# Designing a nanobody against a CHC2-type zinc finger protein

An arginine sits on a loop of the zinc finger CHC2-type domain-containing protein from Betaproteobacteria, near a second arginine and a short helix. This is the site our nanobody faces. Every structure and outcome here is computed, with nothing measured in a laboratory.

Target: MRTLVPGRHGLDRFDRARLPDPLTYYAAELERLRPTGNSGRHASARCPFHDDTHPSLTVNLETGAFRCHVPECGAHGRGVLDFHMARYGLGFVAAAKELGAWRTTP

Starting nanobody: EVQLVESGGGLVQPGGSLTLSCAASGFTFSDYDMAWYRQAPGKKRELVAYIFTDGETLYMKSVKGRFTISRDNAKNSVYLQMNSLRAEDTAVYYCAAKSYYSTSFYWGQGTLVTVSS

Predicted complex (target, then binder):
């Protein structure tokens, strides 16, 4: 049996494979997106979680993990679903529905 | 006025190749990231390949190694070389442009690629 966290109600309706690809998601959600490092796996961008005038958010374009490096902000998460929940103040099911990762038919 | 005009679509056999082109006007091309998206019938539009202003590229998993995005800033053009085409690559392909300072895209009209025996 797999170990699942809170939000188990409706988890058989959640389809992780339907989550948008991180590059697709972050290109549409973030200003000033620019690759960092020599592999293109990471990018910097303007943080939308505070009034950011300089790029302070780092995202992983393969996993969707994100972190703001401004201590007073501290926004972080493991993937695009976490980002969407935090960005729009949504619960798990609502965010999964908005991202198209919630099966609507039995 | 911003315009993105795709060309190069058509009918091709599985395993074949096509080159898509997109001619851009109405903005400073070198300041924009460029991308190819595609939309198959009944499916959401999805990113295929993305090229940043500095030439770095990213690809969706299913096309990596088969497709190559490139840009020519002197010709205000972006290209998609598609090799080893499969039936599942059948879609309308859209050229897209994104400014560094925006979350909005400019879109072309699309060019149809059909991969069929």

Numbering runs sequentially along each chain, without an antibody scheme. That first arginine is target Arg34, initially met by binder Asp33, Thr53 and Tyr100. Binder Leu47, Tyr50 and Phe105 lie against the helix, which includes target Leu23 and Ala27. All mutations are in the binder, and the starting design is our first running best.

## The arginine loop and its neighbouring helix

Problem: Does D33T/L58I/S102M leave the target bound more firmly than the running best does?

Solution: No, far less firmly, by prediction. Binder Asp33 forms a salt bridge with target Arg34, Leu58 rests on target Leu23, and Ser102 grazes the loop. The mutant cannot be placed reliably. Losing the bridge is a plausible cause, though not an isolated one.

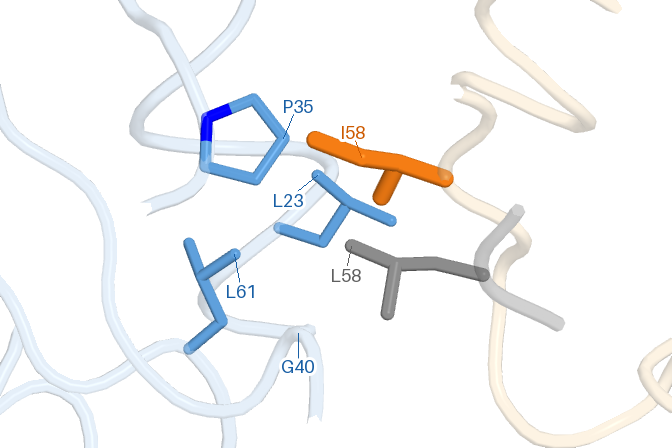
L58I, with the old side chain gray, the new one orange, and target Leu23, Pro35, Gly40 and Leu61 blue. Here and below, any dashes link polar atoms that lie close in one sampled model; the discussion ignores those that don't recur across predictions.

Problem: With Y100F/Y101H, would the complex be more or less stable?

Solution: About equally stable, as modelled. Binder Phe100 keeps the backbone hydrogen bond to target Arg32 and lies against both arginines, so the tyrosine hydroxyl seems dispensable. Binder His101 only brushes Arg32, where Tyr101 packs. The running best stays.

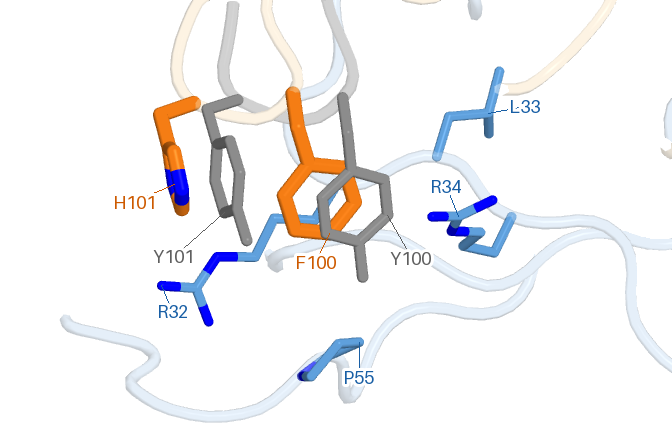
Y100F/Y101H beside target Arg32 and Arg34.

Problem: Is D54N/Y100A/T103G deleterious to binding?

Solution: Yes, the predicted harm is large. Binder Asp54 has no steady contact, but Tyr100 covers the arginines and Thr103 meets target Ala28, Glu29 and Leu30. No dependable pose emerges, perhaps because shrinking both side chains removes too much packing.

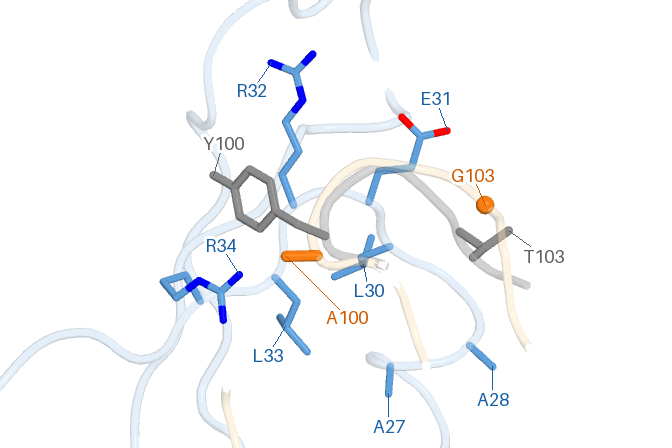
Y100A/T103G overlaid on the earlier pose, with target Ala28, Leu30, Arg32 and Arg34.

Problem: Would Y50W/K98Y hold the target more firmly?

Solution: No, the computed hold is much weaker. Binder Tyr50 sits against target Leu23 and Ala27, while Lys98 donates a hydrogen bond to target Leu30's backbone. Bulkier rings may fit poorly here, but the mutant's placement is uncertain.

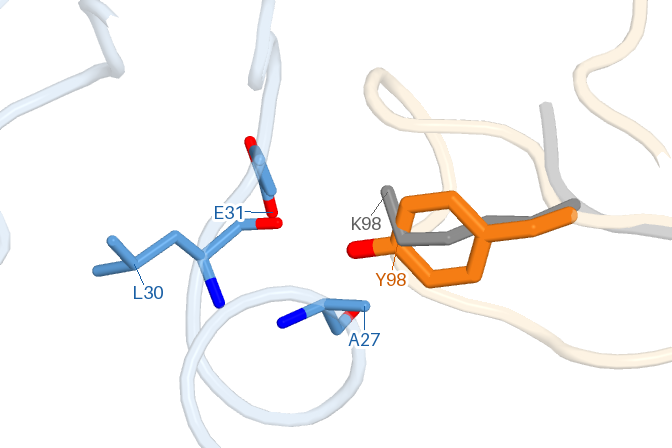
K98Y overlaid on the earlier pose, near target Ala27, Leu30 and Glu31.

Problem: If Y50F/Y100E/Y101K goes in, is the complex more or less stable?

Solution: Less stable, the prediction says. These binder tyrosines pack against the target's helix and arginines, and their replacements have no trustworthy contacts to inspect. A lysine beside target Arg32 could be repelled.

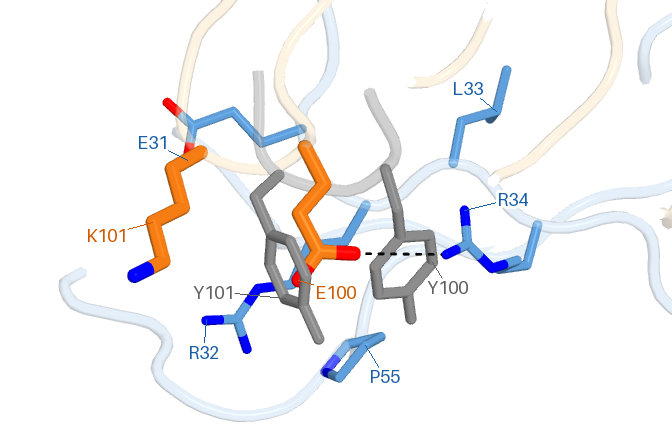
Y100E/Y101K beside target Glu31, Arg32 and Arg34.

Problem: Is Y100H/Y101R deleterious?

Solution: Yes, predicted binding weakens. Both binder tyrosines lean on target Arg32, whereas the mutant finds no convincing position. Again, positive charge near an arginine is a suspect, although the histidine may contribute.

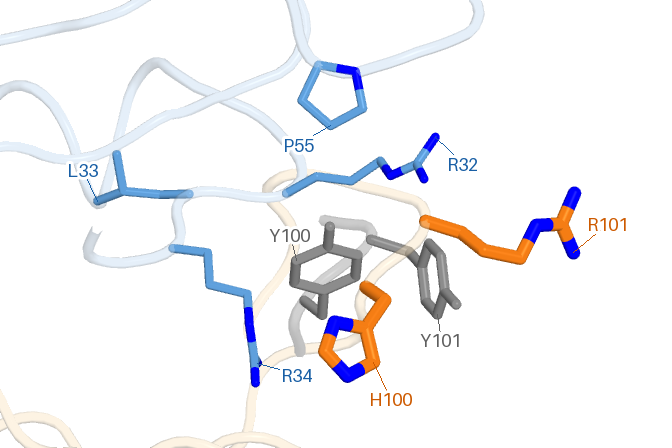
Y100H/Y101R beside target Arg32 and Arg34.

## CDR2 and CDR3 along the loop

Problem: What do you think: does Y50M/T53D bind the target more firmly?

Solution: No, about as firmly in the model. Binder Asp53 turns a hydrogen bond to target Arg34 into a salt bridge, while Met50 loses most of the tyrosine's helix packing. These may cancel, even with new contacts elsewhere. Neither mutation is kept.

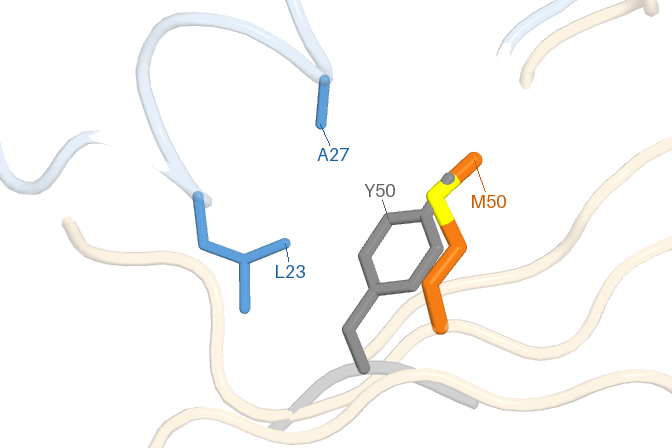
Y50M beside target Leu23 and Ala27.

Problem: Would F52D/T53D/S102T make the complex more or less stable?

Solution: More stable, by prediction, and this becomes the running best. Binder Asp52 retains the contact with target Pro35, and both new aspartates form salt bridges with target Arg34. Binder Thr102, like the serine, only skims the loop. Binder Lys64 and Lys98 gain hydrogen bonds to the backbone of target Ser39 and Ala27, respectively. Charge pairing probably helps, but no single mutation can claim the gain.

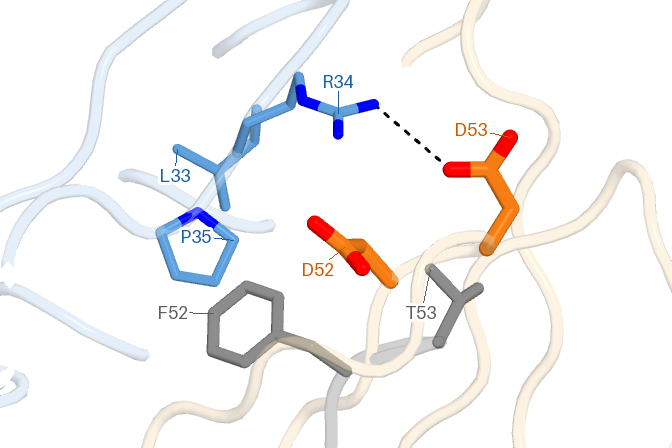
F52D/T53D beside target Leu33, Arg34 and Pro35.

Problem: Is K98S/T102A/F105Y deleterious to binding?

Solution: Yes, severely, as computed. Binder Lys98 bonds to the backbone of target Ala27 and Leu30, Phe105 rests on that alanine, and Thr102 hardly touches. The mutant's pose is unresolved, but serine is probably too short to replace the lysine's bonds.

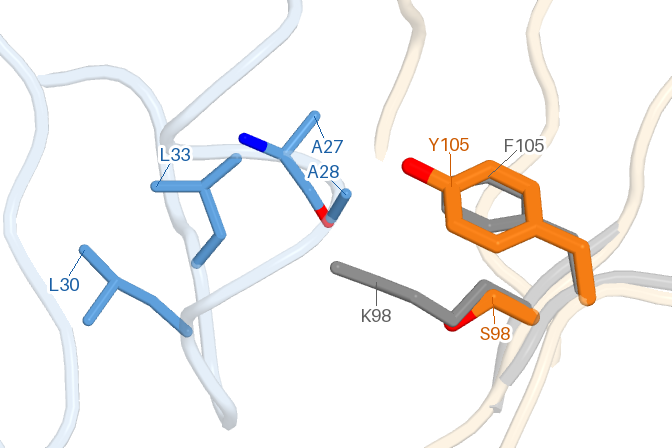
K98S/F105Y overlaid on the earlier pose, with target Ala27, Ala28 and Leu30.

Problem: Does E56V/Y100E leave the target more firmly bound?

Solution: No, predicted binding is far weaker. Binder Glu56 contacts target Pro35 and Tyr100 covers both arginines, but no reliable arrangement survives their replacement. Glutamate's charge may be a poor substitute for packing at position 100.

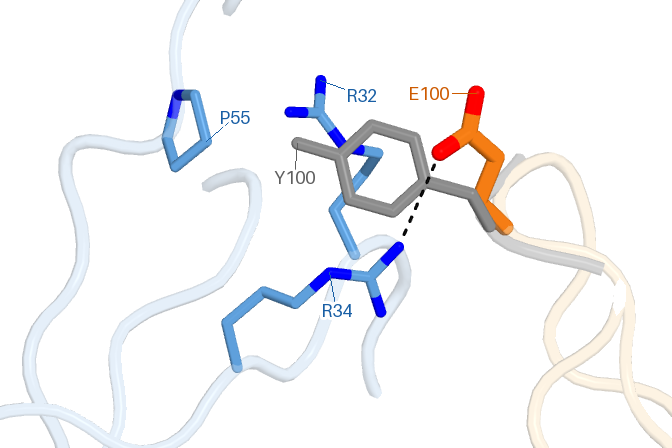
Y100E beside target Arg32, Arg34 and Pro55.

Problem: With D54E/E56G, is the complex more or less stable?

Solution: More stable in the model, so both mutations carry forward. Binder Asp54 by now bridges to target Arg34, yet Glu54 makes no steady contact. Binder Gly56 keeps little of the contact with target Pro35, and Phe105 loosens from target Ala27. These losses do not explain the gain.

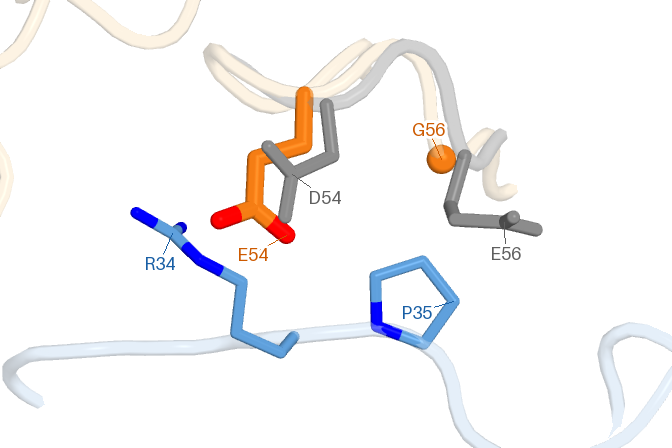
D54E/E56G beside target Arg34 and Pro35.

Problem: Is D52K/Y100L deleterious?

Solution: Yes, expected binding falls sharply. Binder Asp52 and Tyr100 both lie against target Arg34, and the mutant has no credible pose. Reversing the charge beside that arginine plausibly causes repulsion.

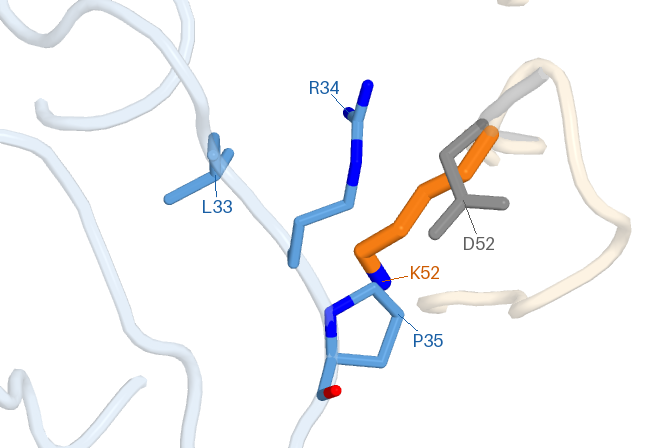
D52K overlaid on the earlier pose, near target Leu33, Arg34 and Pro35.

Problem: Would D52F/T102S/F105P grip the target more firmly?

Solution: No, much less firmly, by prediction. Binder Asp52 touches target Arg34, while Thr102 and Phe105 make only glancing contacts. With the new pose uncertain, we can suspect either the lost charge or proline's constraint on the CDR3 backbone.

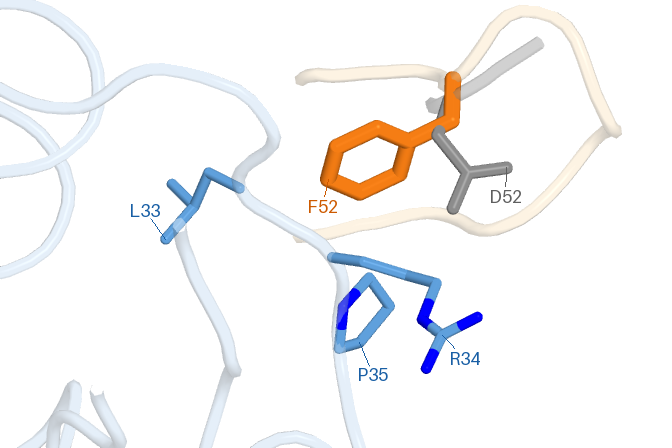
D52F beside target Leu33, Arg34 and Pro35.

## CDR3 at the end of the helix

Problem: If K98L/T103Y goes in, is the complex more or less stable?

Solution: Far less stable, as modelled. Binder Lys98 bonds to the target backbone, and Thr103 fits against target Glu29 and Leu30. The mutant cannot be positioned with confidence. Leucine's side chain cannot donate those bonds, and tyrosine may crowd the site.

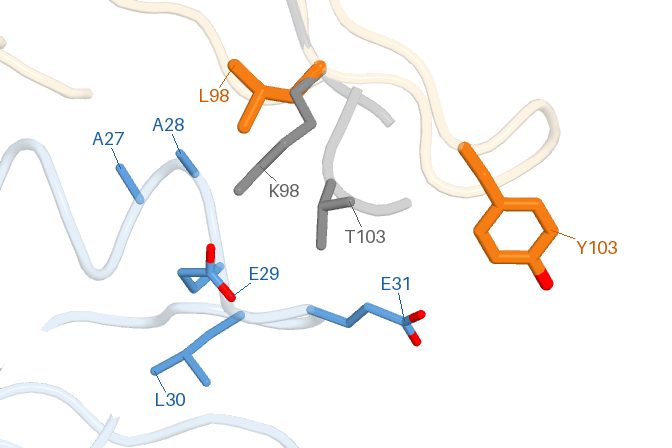
K98L/T103Y overlaid on the earlier pose, with target Ala27, Glu29 and Leu30.

Problem: Is Y100I/Y101D deleterious to binding?

Solution: No, it is predicted to be advantageous, and it becomes the running best. Binder Ile100 packs against target Arg34 and, while giving up packing on target Arg32, restores a backbone hydrogen bond to it. Binder Asp101, like the tyrosine at this stage, only grazes target Glu31 and Arg32. Its charge may suit the arginines, but the two effects cannot be separated.

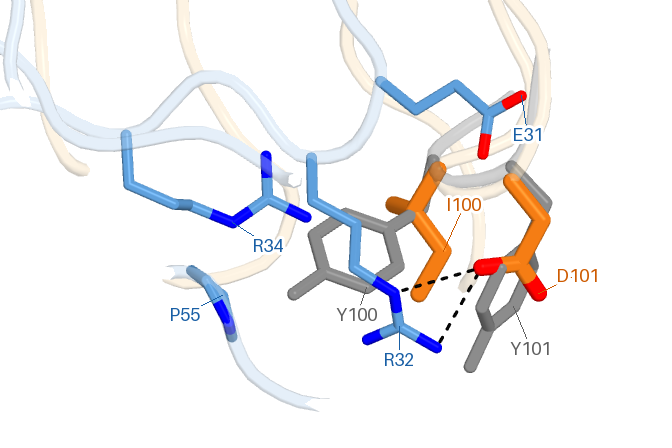
Y100I/Y101D beside target Glu31, Arg32 and Arg34.

Problem: Does K98L/I100W hold the target more firmly?

Solution: No, computed binding is far weaker. Binder Lys98 and Ile100 both hydrogen-bond to the target backbone, and the mutant has no clear placement. Every mutant replacing Lys98 fares badly, suggesting its bonds matter, though it never changes alone.

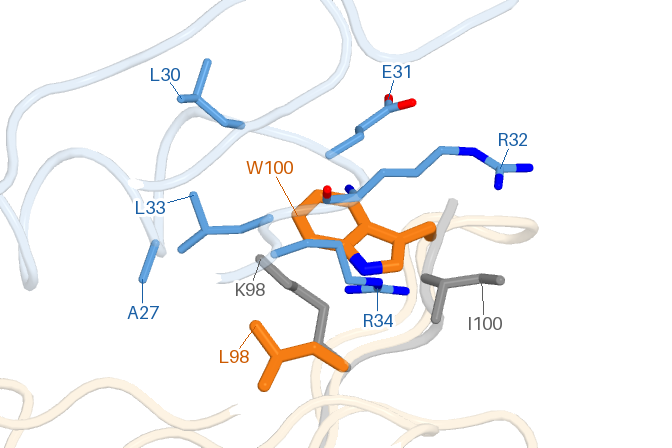
K98L/I100W overlaid on the earlier pose, with target Ala27, Leu30, Arg32 and Arg34.

## Around target Leu33 and Pro35

Problem: Would L58F/I100V/D101R make the complex more or less stable?

Solution: Much less stable, by prediction. Binder Phe58 keeps most of leucine's partners and reaches target Arg34 and Ala43, but binder Tyr50 loses target Leu33. Binder Val100 lacks the backbone bond, and Arg101 merely brushes target Glu31. A loosened CDR3 and unfavorable charge may outweigh the added packing.

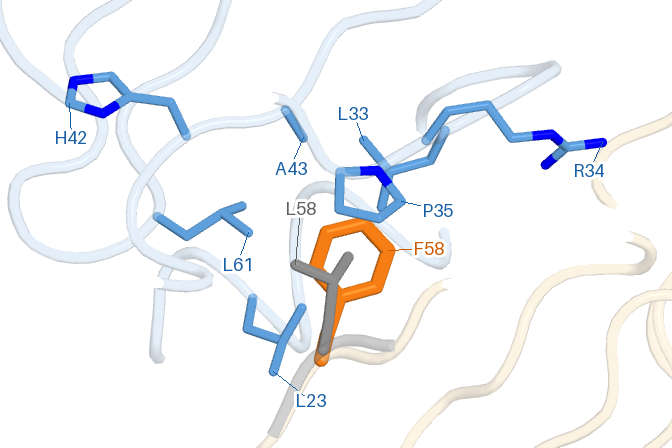
L58F among target Leu23, Leu33, Pro35, Ala43 and Leu61.

Problem: Is D52F/E54D/T102S deleterious?

Solution: Yes, the modelled loss is large. Binder Phe52 spreads over target Leu33, Arg34 and Pro35, where aspartate meets only the arginine. Meanwhile binder Tyr50 and Leu58 lose target Leu33, and Leu58 also loses target Pro35. Contacts at binder positions 54 and 102 are unchanged, so the ring may be displacing its neighbours while removing a useful charge.

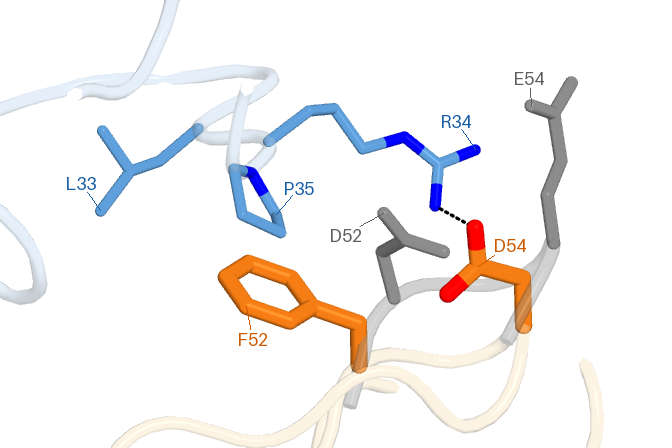
D52F/E54D beside target Leu33, Arg34 and Pro35.

## The whole interface

The overall best combines F52D/T53D/S102T, D54E/E56G and Y100I/Y101D. It is predicted to bind far better than the start, with a confidently modelled interface.

Final nanobody: EVQLVESGGGLVQPGGSLTLSCAASGFTFSDYDMAWYRQAPGKKRELVAYIDDEGGTLYMKSVKGRFTISRDNAKNSVYLQMNSLRAEDTAVYYCAAKSIDTTSFYWGQGTLVTVSS

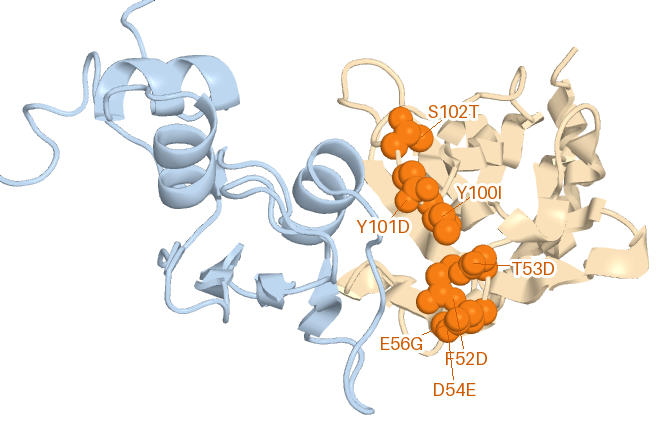
The final complex, with the target pale blue, the binder pale orange, and side chains that differ from the start as orange spheres.

So what does this target want? The predictions favor acidic residues around target Arg34: binder Asp33 and Asp53 form salt bridges, with Asp52 alongside. At binder position 100, they favor a residue that packs against that arginine while its backbone bonds to target Arg32. Isoleucine, paired with Asp101, serves best among the combinations tried.

They also favor keeping binder Lys98, whose long side chain donates hydrogen bonds to the backbone of target Ala27 and Leu30, with compact Thr103 nearby. Binder Leu47, Tyr50, Leu58 and Phe105 supply hydrophobic cover for target Leu23, Ala27, Leu33 and Pro35, while binder Lys64 reaches the backbone of target Ser39.

Since these mutations come in groups, the warnings are inferences. The predictions disfavor positive charge at binder positions 52 and 101, a return to phenylalanine at 52, glutamate at 100, and replacing Lys98.